A phenylalanine on a helix, with arginines on either side of it across the surface, marked the binding site on the target, a ribosomal protein eL8/eL30/eS12/Gadd45 domain-containing protein from Clostridia. The binder was an antibody Fv. All structures and binding outcomes here were computed from models, not measured.

Target sequence: MEIKNNTRLYGMLGFAMRAGRVIIGTEIVCSSMSRRGKDSPKLVLVSFTASAGTKKKVLTKSEFYHIDCIVIDIDSGELGRLLGKTYAPTVIAITDERFADEIKRAIGSDNQGGDQ

Starting antibody: VH: DVQLQESGPSLVKPSQTLSLTCSVTGDLITDGFWSWIRKFPGNRLEYMGYVFPTGHTEYNPSLKSRISITRDTSKNQYYLDLNSVTTEDTATYYCANLWLDYWGQGTLVTVSA VL: DIVLTQSPATLSVTPGNSVSLSCRASQSVYDLLHWYQQKSHESPRLLIKYATELESGIPSRFSGSGSGTDFTLSINSVETEDFGMYFCQQSSWFLATFGGGTKLEIK

Predicted starting complex, target first:
């Protein structure tokens, strides 16, 4: 097992990826938002390094479909490495409610005291 | 509601393979994350490993050369195989979901000559 | 591995009195610590999740506190049905680990 970072968020993202519960890529995530059931996005994560246009597009579409969407303090290069990719995705989605809940808890813990 | 039930032998001889079955009702085996846990006579609990919906497995490193967790989706069951057992493998074996909020009743397996 | 150390190993109490059980982690597990009760011949039962959240259906005399490395399960006014084993469990790493347990028994 190669995930040795001490952050809860990094651990949960790796876990969700190995479980096959991550959709990767802006266009794929956006097109998936209209899905229903077990394959539908439950949480959308956007790297802070995503363009302003990408952030606005994804946040707006997530709000329309009532899907939680969070901009995370992980650059796209690091996000790609966590997911075992050779490219730098800026947008991903979690398709499992339990993983989504755990990831939201991890984000809330890491952002404690500094969040808006 | 999700229910889990262990079944298998209560007595296994040293050097043999311990094989257990977990029957799952109330959820599809392919939709969940399923694990095996055991409790030793001294009340020590050990998380043995689990299987993902993708079929990927992760095992406790202390068991990695001896353990196998498999599934039969047509029977909605998953299995534990533990090879080359010794008396130190005597324990109550539980099936459970990954999140440990659904547990089977447990089955005592004694390893003895 | 994250080691969870529970103390005391055995706690003898007269029904009606209150008790506190300790769980210490070898490194921070944040709030990813959960408490289970196990009575004789039963499977473990989740009591407290995420250090402080009472599981649905669990009596309000149970409460949890702590974060990081030091955690406490409190039982206010112990009842006869509360006797048994209590385990803490961490979920901050891919493989969960359990504490060694505290046996709560009648004095």
């Amino acid at each position: 097992m190669e995930i040795k970072n001490n952050t809860r968020l990094y651990g949960m993202l790796g876990f969700a990826m190995r479980a096959g519960r991550v959709i990767i890529g802006t266009e794929i995530v956006c097109s998936s938002m209209s899905r229903r059931g077990k394959d539908s996005p439950k949480l959308v994560l956007v790297s802070f390094t995503a363009s302003a246009g990408t952030k606005k597009k994804v946040l707006t579409k997530s709000e329309f479909y009532h899907i939680d969407c969070i901009v995370i303090d992980i650059d796209s290069g690091e996000l790609g490495r966590l997911l075992g990719k050779t490219y730098a995705p800026t947008v991903i989605a979690i398709t499992d409610e339990r993983f989504a809940d755990e990831i939201k808890r991890a984000i809330g813990s890491d952002n404690q005291g500094g969040d808006q | 509601d999700v229910q889990l039930q262990e079944s298998g032998p209560s007595l296994v001889k040293p050097s043999q393979t311990l094989s257990l079955t977990c029957s799952v009702t109330g959820d599809l085996i392919t939709d969940g994350f399923w694990s095996w846990i055991r409790k030793f006579p001294g009340n020590r609990l050990e998380y043995m490993g689990y299987v993902f919906p993708t079929g990927h497995t992760e095992y406790n490193p202390s068991l990695k050369s001896r353990i196998s967790i498999t599934r039969d989706t047509s029977k909605n069951q998953y299995y534990l195989d533990l090879n080359s057992v010794t008396t130190e493998d005597t324990a109550t074996y539980y099936c459970a979901n990954l999140w440990l909020d659904y547990w089977g009743q447990g089955t005592l397996v004694t390893v003895s000559a | 591995d994250i080691v969870l150390t529970q103390s005391p190993a055995t706690l003898s109490v007269t029904p009606g009195n209150s008790v506190s059980l300790s769980c210490r982690a070898s490194q921070s597990v944040y709030d990813l610590l959960h408490w289970y009760q196990q009575k004789s011949h039963e499977s473990p039962r989740l009591l407290i999740k995420y250090a402080t959240e009472l599981e649905s259906g669990i009596p309000s005399r149970f409460s949890g506190s702590g974060s990081g490395t030091d955690f406490t399960l409190s039982i206010n006014s112990v009842e006869t049905e509360d006797f048994g084993m209590y385990f803490c469990q961490q979920s901050s790493w891919f493989l969960a680990t359990f504490g060694g347990g505290t046996k709560l028994e009648i004095k």

Residues were numbered sequentially along each chain, not by an antibody scheme. In the starting model, that phenylalanine, target F15, lay against heavy-chain Y50, F52 and L98 and light-chain F94. Around it, acidic antibody residues paired with target R8, R18, K38, R98 and R105. Each round altered the parent, meaning the best design up to that point, and was judged against it.

Round 1 combined heavy-chain W99D with light-chain Y50Q. The tryptophan, in CDR-H3, had rested on target R98, F99 and E102, while the tyrosine, in CDR-L2, had hydrogen-bonded to E102 and lain against E102 and R105. The variant scored far below the parent and was dropped. It could not be placed reliably on the target, so its contacts were unknown. Losing two broad aromatic surfaces probably cost more than smaller polar groups could repay, though neither change could be blamed alone.

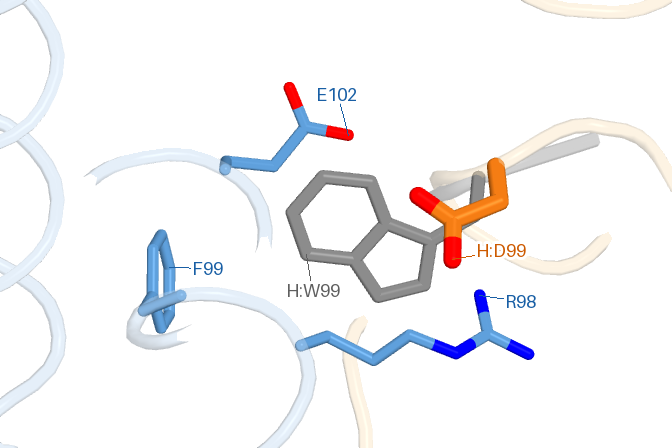
Heavy-chain W99D is laid onto the parent's pose beside target R98, F99 and E102, with the old side chain gray, the new one orange and target residues blue. Dashes in these pictures mark polar contacts in a single prediction; the text follows the consensus of the predictions, so the two can differ.

Round 2 made light-chain L32S in CDR-L1, where the leucine had leaned against target R8. This design was predicted to bind more tightly and became the parent. The serine hydrogen-bonded to R8, and light-chain W93 gained a contact with target N6. Arginine ends in a group rich in hydrogen-bond donors, so a small hydroxyl-bearing neighbor plausibly suited it better than a branched hydrocarbon.

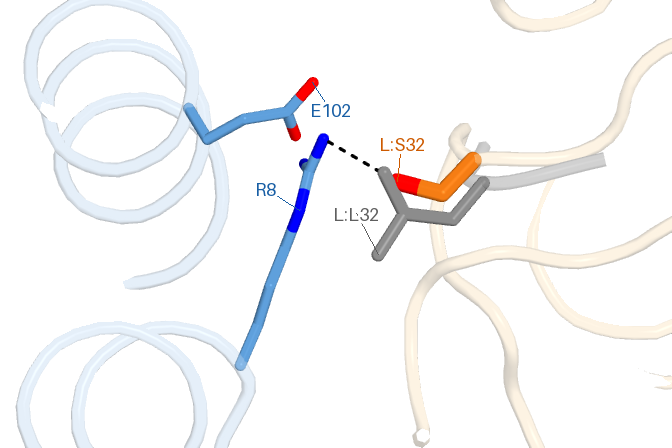
Light-chain L32S is shown with target R8 and E102.

Round 3 tried light-chain S92R, at a CDR-L3 serine that had only grazed target R8. It scored below the parent and was set aside. The new arginine pressed against R8, bringing two positive charges together, and their repulsion was the likely cost. Elsewhere, light-chain W93 lost target N6 and T7, while heavy-chain F33 gained contact with target R21.

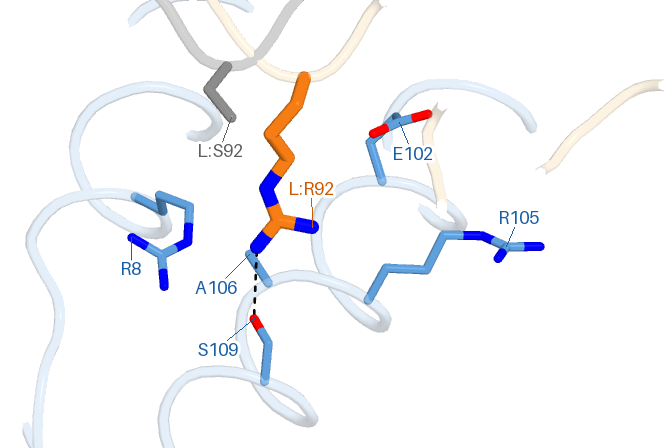
Light-chain S92R is shown with target R8, E102, R105, A106 and S109.

In round 4, heavy-chain D31N replaced a CDR-H1 aspartate that had formed a salt bridge with target K38. Predicted binding was essentially unchanged, and the parent stayed. The asparagine merely brushed target R21 and K38, and light-chain W93 slipped off target N6. The salt bridge apparently contributed little, as is common for one made to a flexible lysine in a loop.

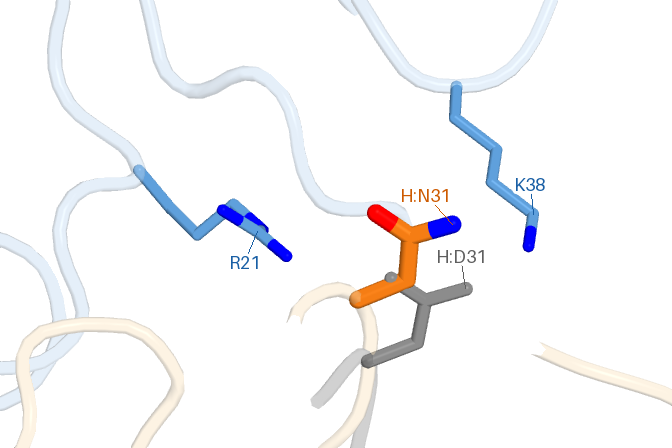
Heavy-chain D31N appears beside target R21 and K38.

Round 5 introduced light-chain Q27I at a CDR-L1 position with no lasting contact with the target. The variant scored about level with the parent and was not kept. Isoleucine found no steady partner either, which probably explained why exchanging a polar side chain for a hydrophobic one mattered so little.

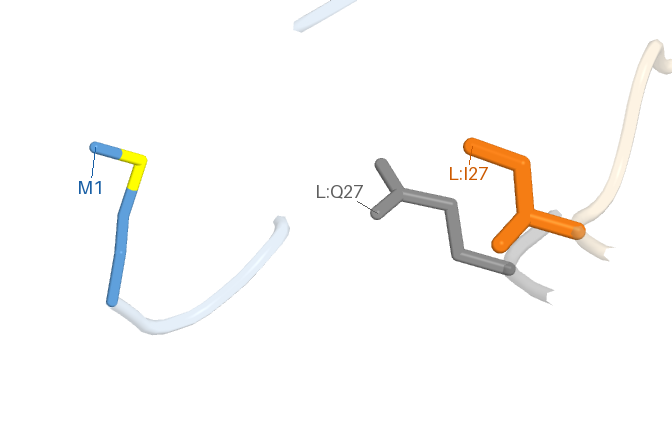
Light-chain Q27I is shown with target M1.

Round 6 made heavy-chain F52Y, adding a hydroxyl to a CDR-H2 ring that had nestled against target F15, R18 and A19. The result was predicted to bind more weakly, so phenylalanine remained. Tyrosine touched the same residues, and light-chain W93 lost target T7. These contacts did not clearly explain the decline. One possibility was that the hydroxyl fitted poorly in a largely nonpolar spot, where it would shed water without gaining a hydrogen bond.

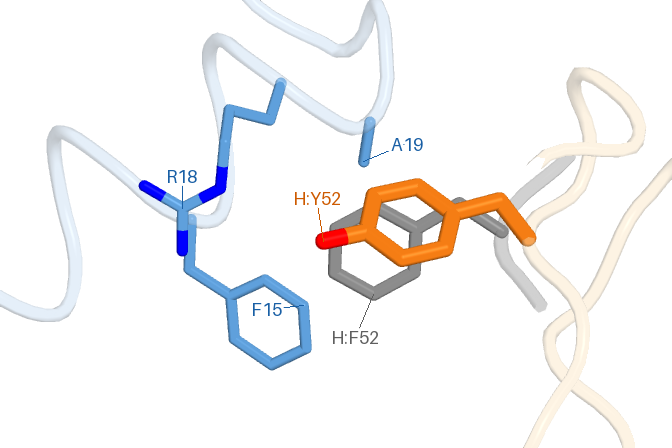
Heavy-chain F52Y appears with target F15, R18 and A19.

Round 7 tested heavy-chain D101Q in CDR-H3, where the aspartate had made a salt bridge with target R98. It scored below the parent and was discarded. Glutamine kept only a glancing contact with R98, suggesting that the negative charge mattered. Unlike the bridge to target K38, this one held an arginine that heavy-chain W99 also rested on, which may have made it more valuable.

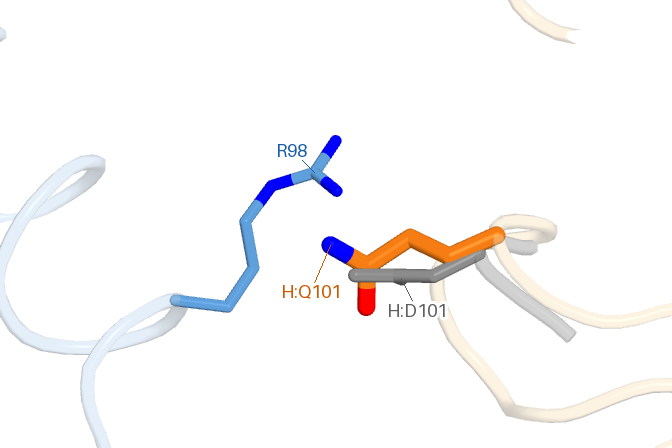
Heavy-chain D101Q is shown with target R98, with the parent laid onto the variant's pose.

Round 8 returned to the aspartate paired with target K38, this time with heavy-chain D31G. There was no appreciable shift in predicted binding, and the parent was retained. Glycine made a backbone hydrogen bond to target R21, while the salt bridge and the contact between light-chain W93 and target N6 disappeared. With both asparagine and glycine tolerated, this position seemed not to need its charge.

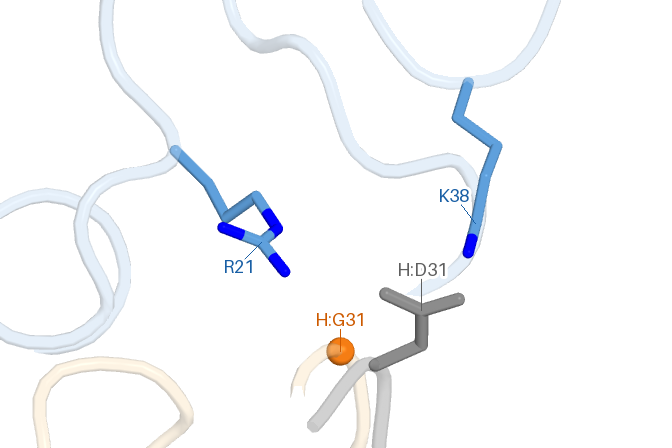
Heavy-chain D31G is shown with target R21 and K38.

In round 9, heavy-chain T54S removed a methyl group from a CDR-H2 threonine that had hydrogen-bonded to the backbone of target R18. The design scored on a par with the parent and was not carried forward. Serine held no steady contact, while heavy-chain F33 picked up target R21. Either the hydrogen bond was worth little or the new packing offset its loss.

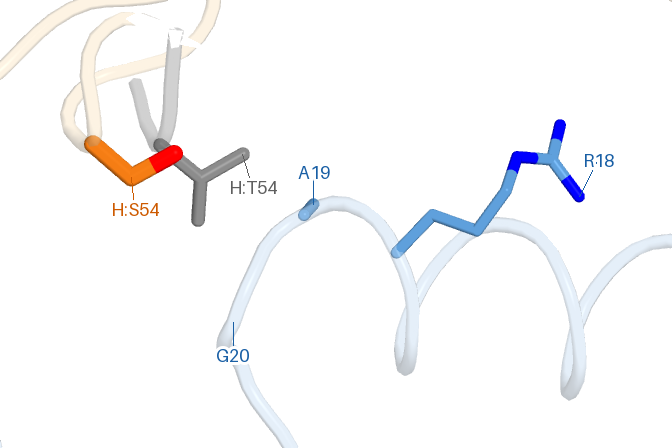
Heavy-chain T54S appears beside target R18, A19 and G20.

Round 10 made light-chain S91G, at a CDR-L3 serine in faint contact with target M12. Predicted binding held roughly steady, leaving the parent in place. Glycine had no stable partner, but light-chain W93 traded target N6 and T7 for M12 and F15, and heavy-chain W99 lost its contact with target E102. The gains and losses may have roughly canceled.

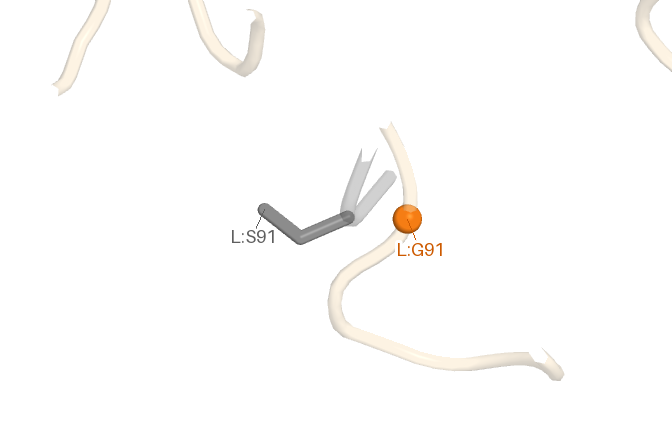
Light-chain S91G is shown with no target residue near enough to be drawn.

Round 11 introduced heavy-chain Y50F/W99Y. The CDR-H2 tyrosine had lain against target F15, and the tryptophan against target R98, F99 and E102. The pair was predicted to bind far more weakly and was rejected. No dependable model of the complex emerged, although both positions were still aromatic. Tyrosine may have been too small to stand in for tryptophan, but as in round 1, a second change prevented assigning the loss to heavy-chain W99 alone.

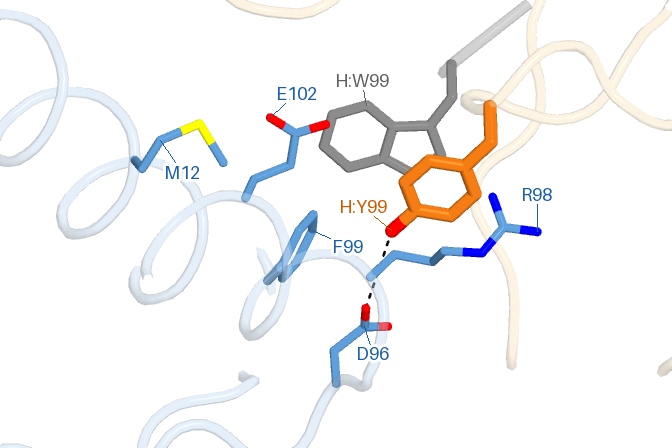
Heavy-chain W99Y is shown with target M12, D96, R98, F99 and E102.

Round 12 tried heavy-chain F33E in CDR-H1, where the phenylalanine had touched target A19 and F99. The variant scored above the parent and replaced it, carrying light-chain L32S along. Glutamate formed a salt bridge with target R21 and still lay against F99. That pairing apparently outweighed the nearby negative charge of target D96, as well as the contacts lost between heavy-chain P53 and target R21 and between light-chain W93 and target N6. Glutamate can serve such a mixed surface because its short hydrocarbon stem packs while its tip pairs with a charge.

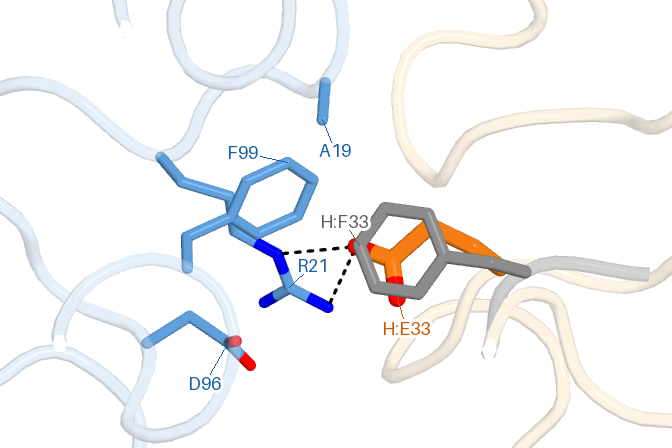
Heavy-chain F33E appears among target A19, R21, D96 and F99.

Round 13 combined heavy-chain E33F with light-chain D31E. The glutamate had bridged to target R21 beside D96 and F99, and the CDR-L1 aspartate had paired with target R8 and R105. This design was predicted to bind more weakly, and the parent stood. The restored phenylalanine touched A19 and F99, heavy-chain P53 regained R21, and light-chain E31 kept both arginine partners. Given round 12, losing the bridge to R21 was the likelier cause, though the longer light-chain acid was never tested alone.

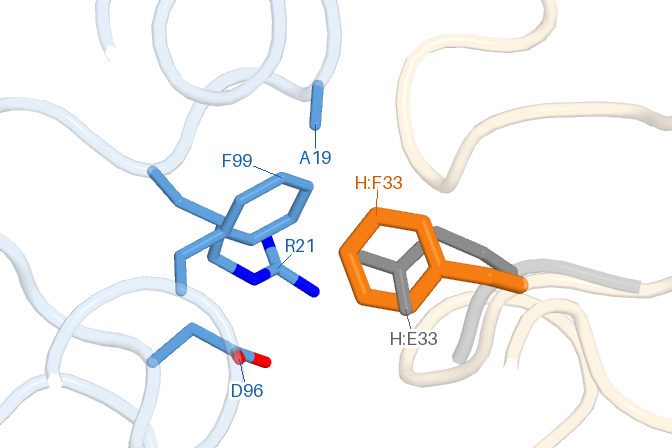
Heavy-chain E33F is shown with target A19, R21, D96 and F99.

In round 14, heavy-chain E58Y replaced a CDR-H2 glutamate that had formed a salt bridge with target R18. It scored much like the parent and was not adopted. Tyrosine made no persistent contact, and light-chain W93 lost touch with target R8. This bridge, too, seemed dispensable, perhaps because water could satisfy both charges nearly as well.

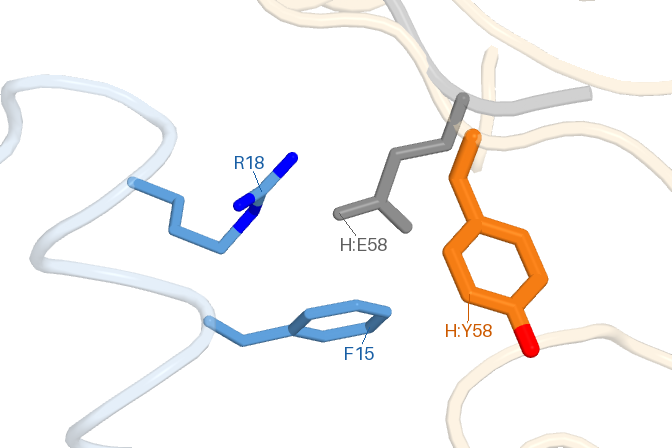
Heavy-chain E58Y appears with target F15 and R18.

Round 15 paired heavy-chain F52L with light-chain F94D. The heavy-chain ring had contacted target F15, R18 and A19, and the light-chain ring, in CDR-L3, had also rested on F15. The variant was predicted to bind more tightly and became the parent. Leucine kept the same partners, whereas aspartate only skimmed F15. Heavy-chain E58 lost its bridge to R18, and light-chain Y30 lost target S109, so the contacts offered no clear reason for the gain. Leucine may have fitted more easily while staying nonpolar, unlike the earlier tyrosine, or the extra acid may have suited this arginine-rich surface. Neither change was isolated.

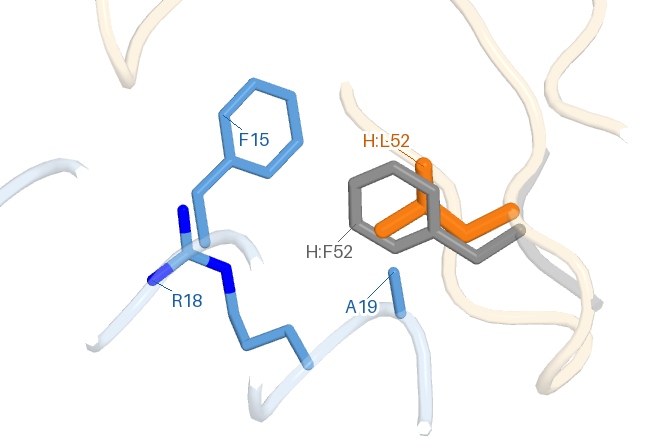
Heavy-chain F52L is shown with target F15, R18 and A19.

Round 16 made heavy-chain Y102I, at a CDR-H3 tyrosine that had only lightly touched target R98. It scored far below the parent and was dropped. The variant had no trustworthy placement on the target, and so slight a contact could not explain so large a loss. The tyrosine may instead have supported the loop that presented heavy-chain W99 and D101, a role that a beta-branched isoleucine might fill poorly.

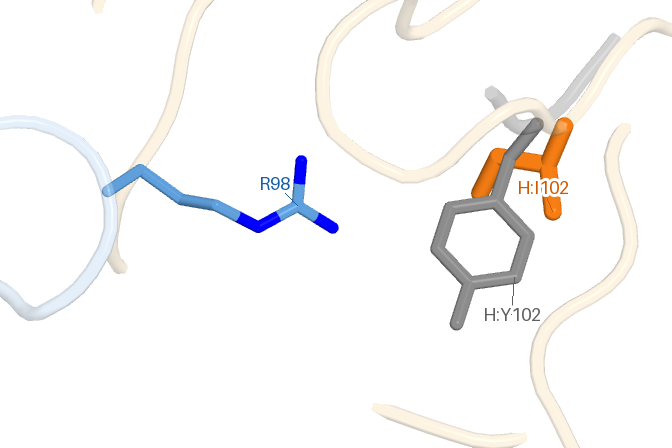
Heavy-chain Y102I is laid onto the parent's pose beside target R98.

The best design overall came from round 15 and carried heavy-chain F33E/F52L and light-chain L32S/F94D. It scored far above the starting antibody, and its interface was modeled with confidence.

Final antibody: VH: DVQLQESGPSLVKPSQTLSLTCSVTGDLITDGEWSWIRKFPGNRLEYMGYVLPTGHTEYNPSLKSRISITRDTSKNQYYLDLNSVTTEDTATYYCANLWLDYWGQGTLVTVSA VL: DIVLTQSPATLSVTPGNSVSLSCRASQSVYDSLHWYQQKSHESPRLLIKYATELESGIPSRFSGSGSGTDFTLSINSVETEDFGMYFCQQSSWDLATFGGGTKLEIK

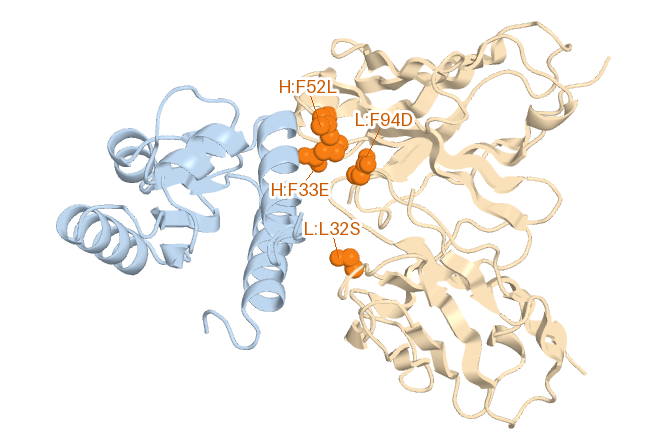
The whole final complex is shown with the target pale blue, the antibody pale orange and the side chains that differ from the start as orange spheres.

Taken together, the predictions favored a binder that covered the target's nonpolar center and met the surrounding arginines with acidic or small polar groups. Heavy-chain Y50, L52 and L98 covered target F15, with position 52 apparently best left nonpolar. The helix bearing target R98, F99, E102 and R105 was met by the large aromatic rings of heavy-chain W99 and light-chain Y50. The best-supported polar choices were heavy-chain E33 for target R21, heavy-chain D101 for target R98 and light-chain S32 for target R8. Light-chain D31 and E53 added salt bridges whose worth was not tested separately, and light-chain D94 was favored as a pair with heavy-chain L52. The acids at heavy-chain positions 31 and 58 could be replaced with little predicted effect.

The predictions disfavored a positive charge beside target R8, a tyrosine at heavy-chain position 52, and loss of the acids facing target R21 and R98. The steepest penalties came with changes involving the CDR-H3 aromatics, heavy-chain W99 together with a second change and heavy-chain Y102 on its own, so the models favored leaving both in place.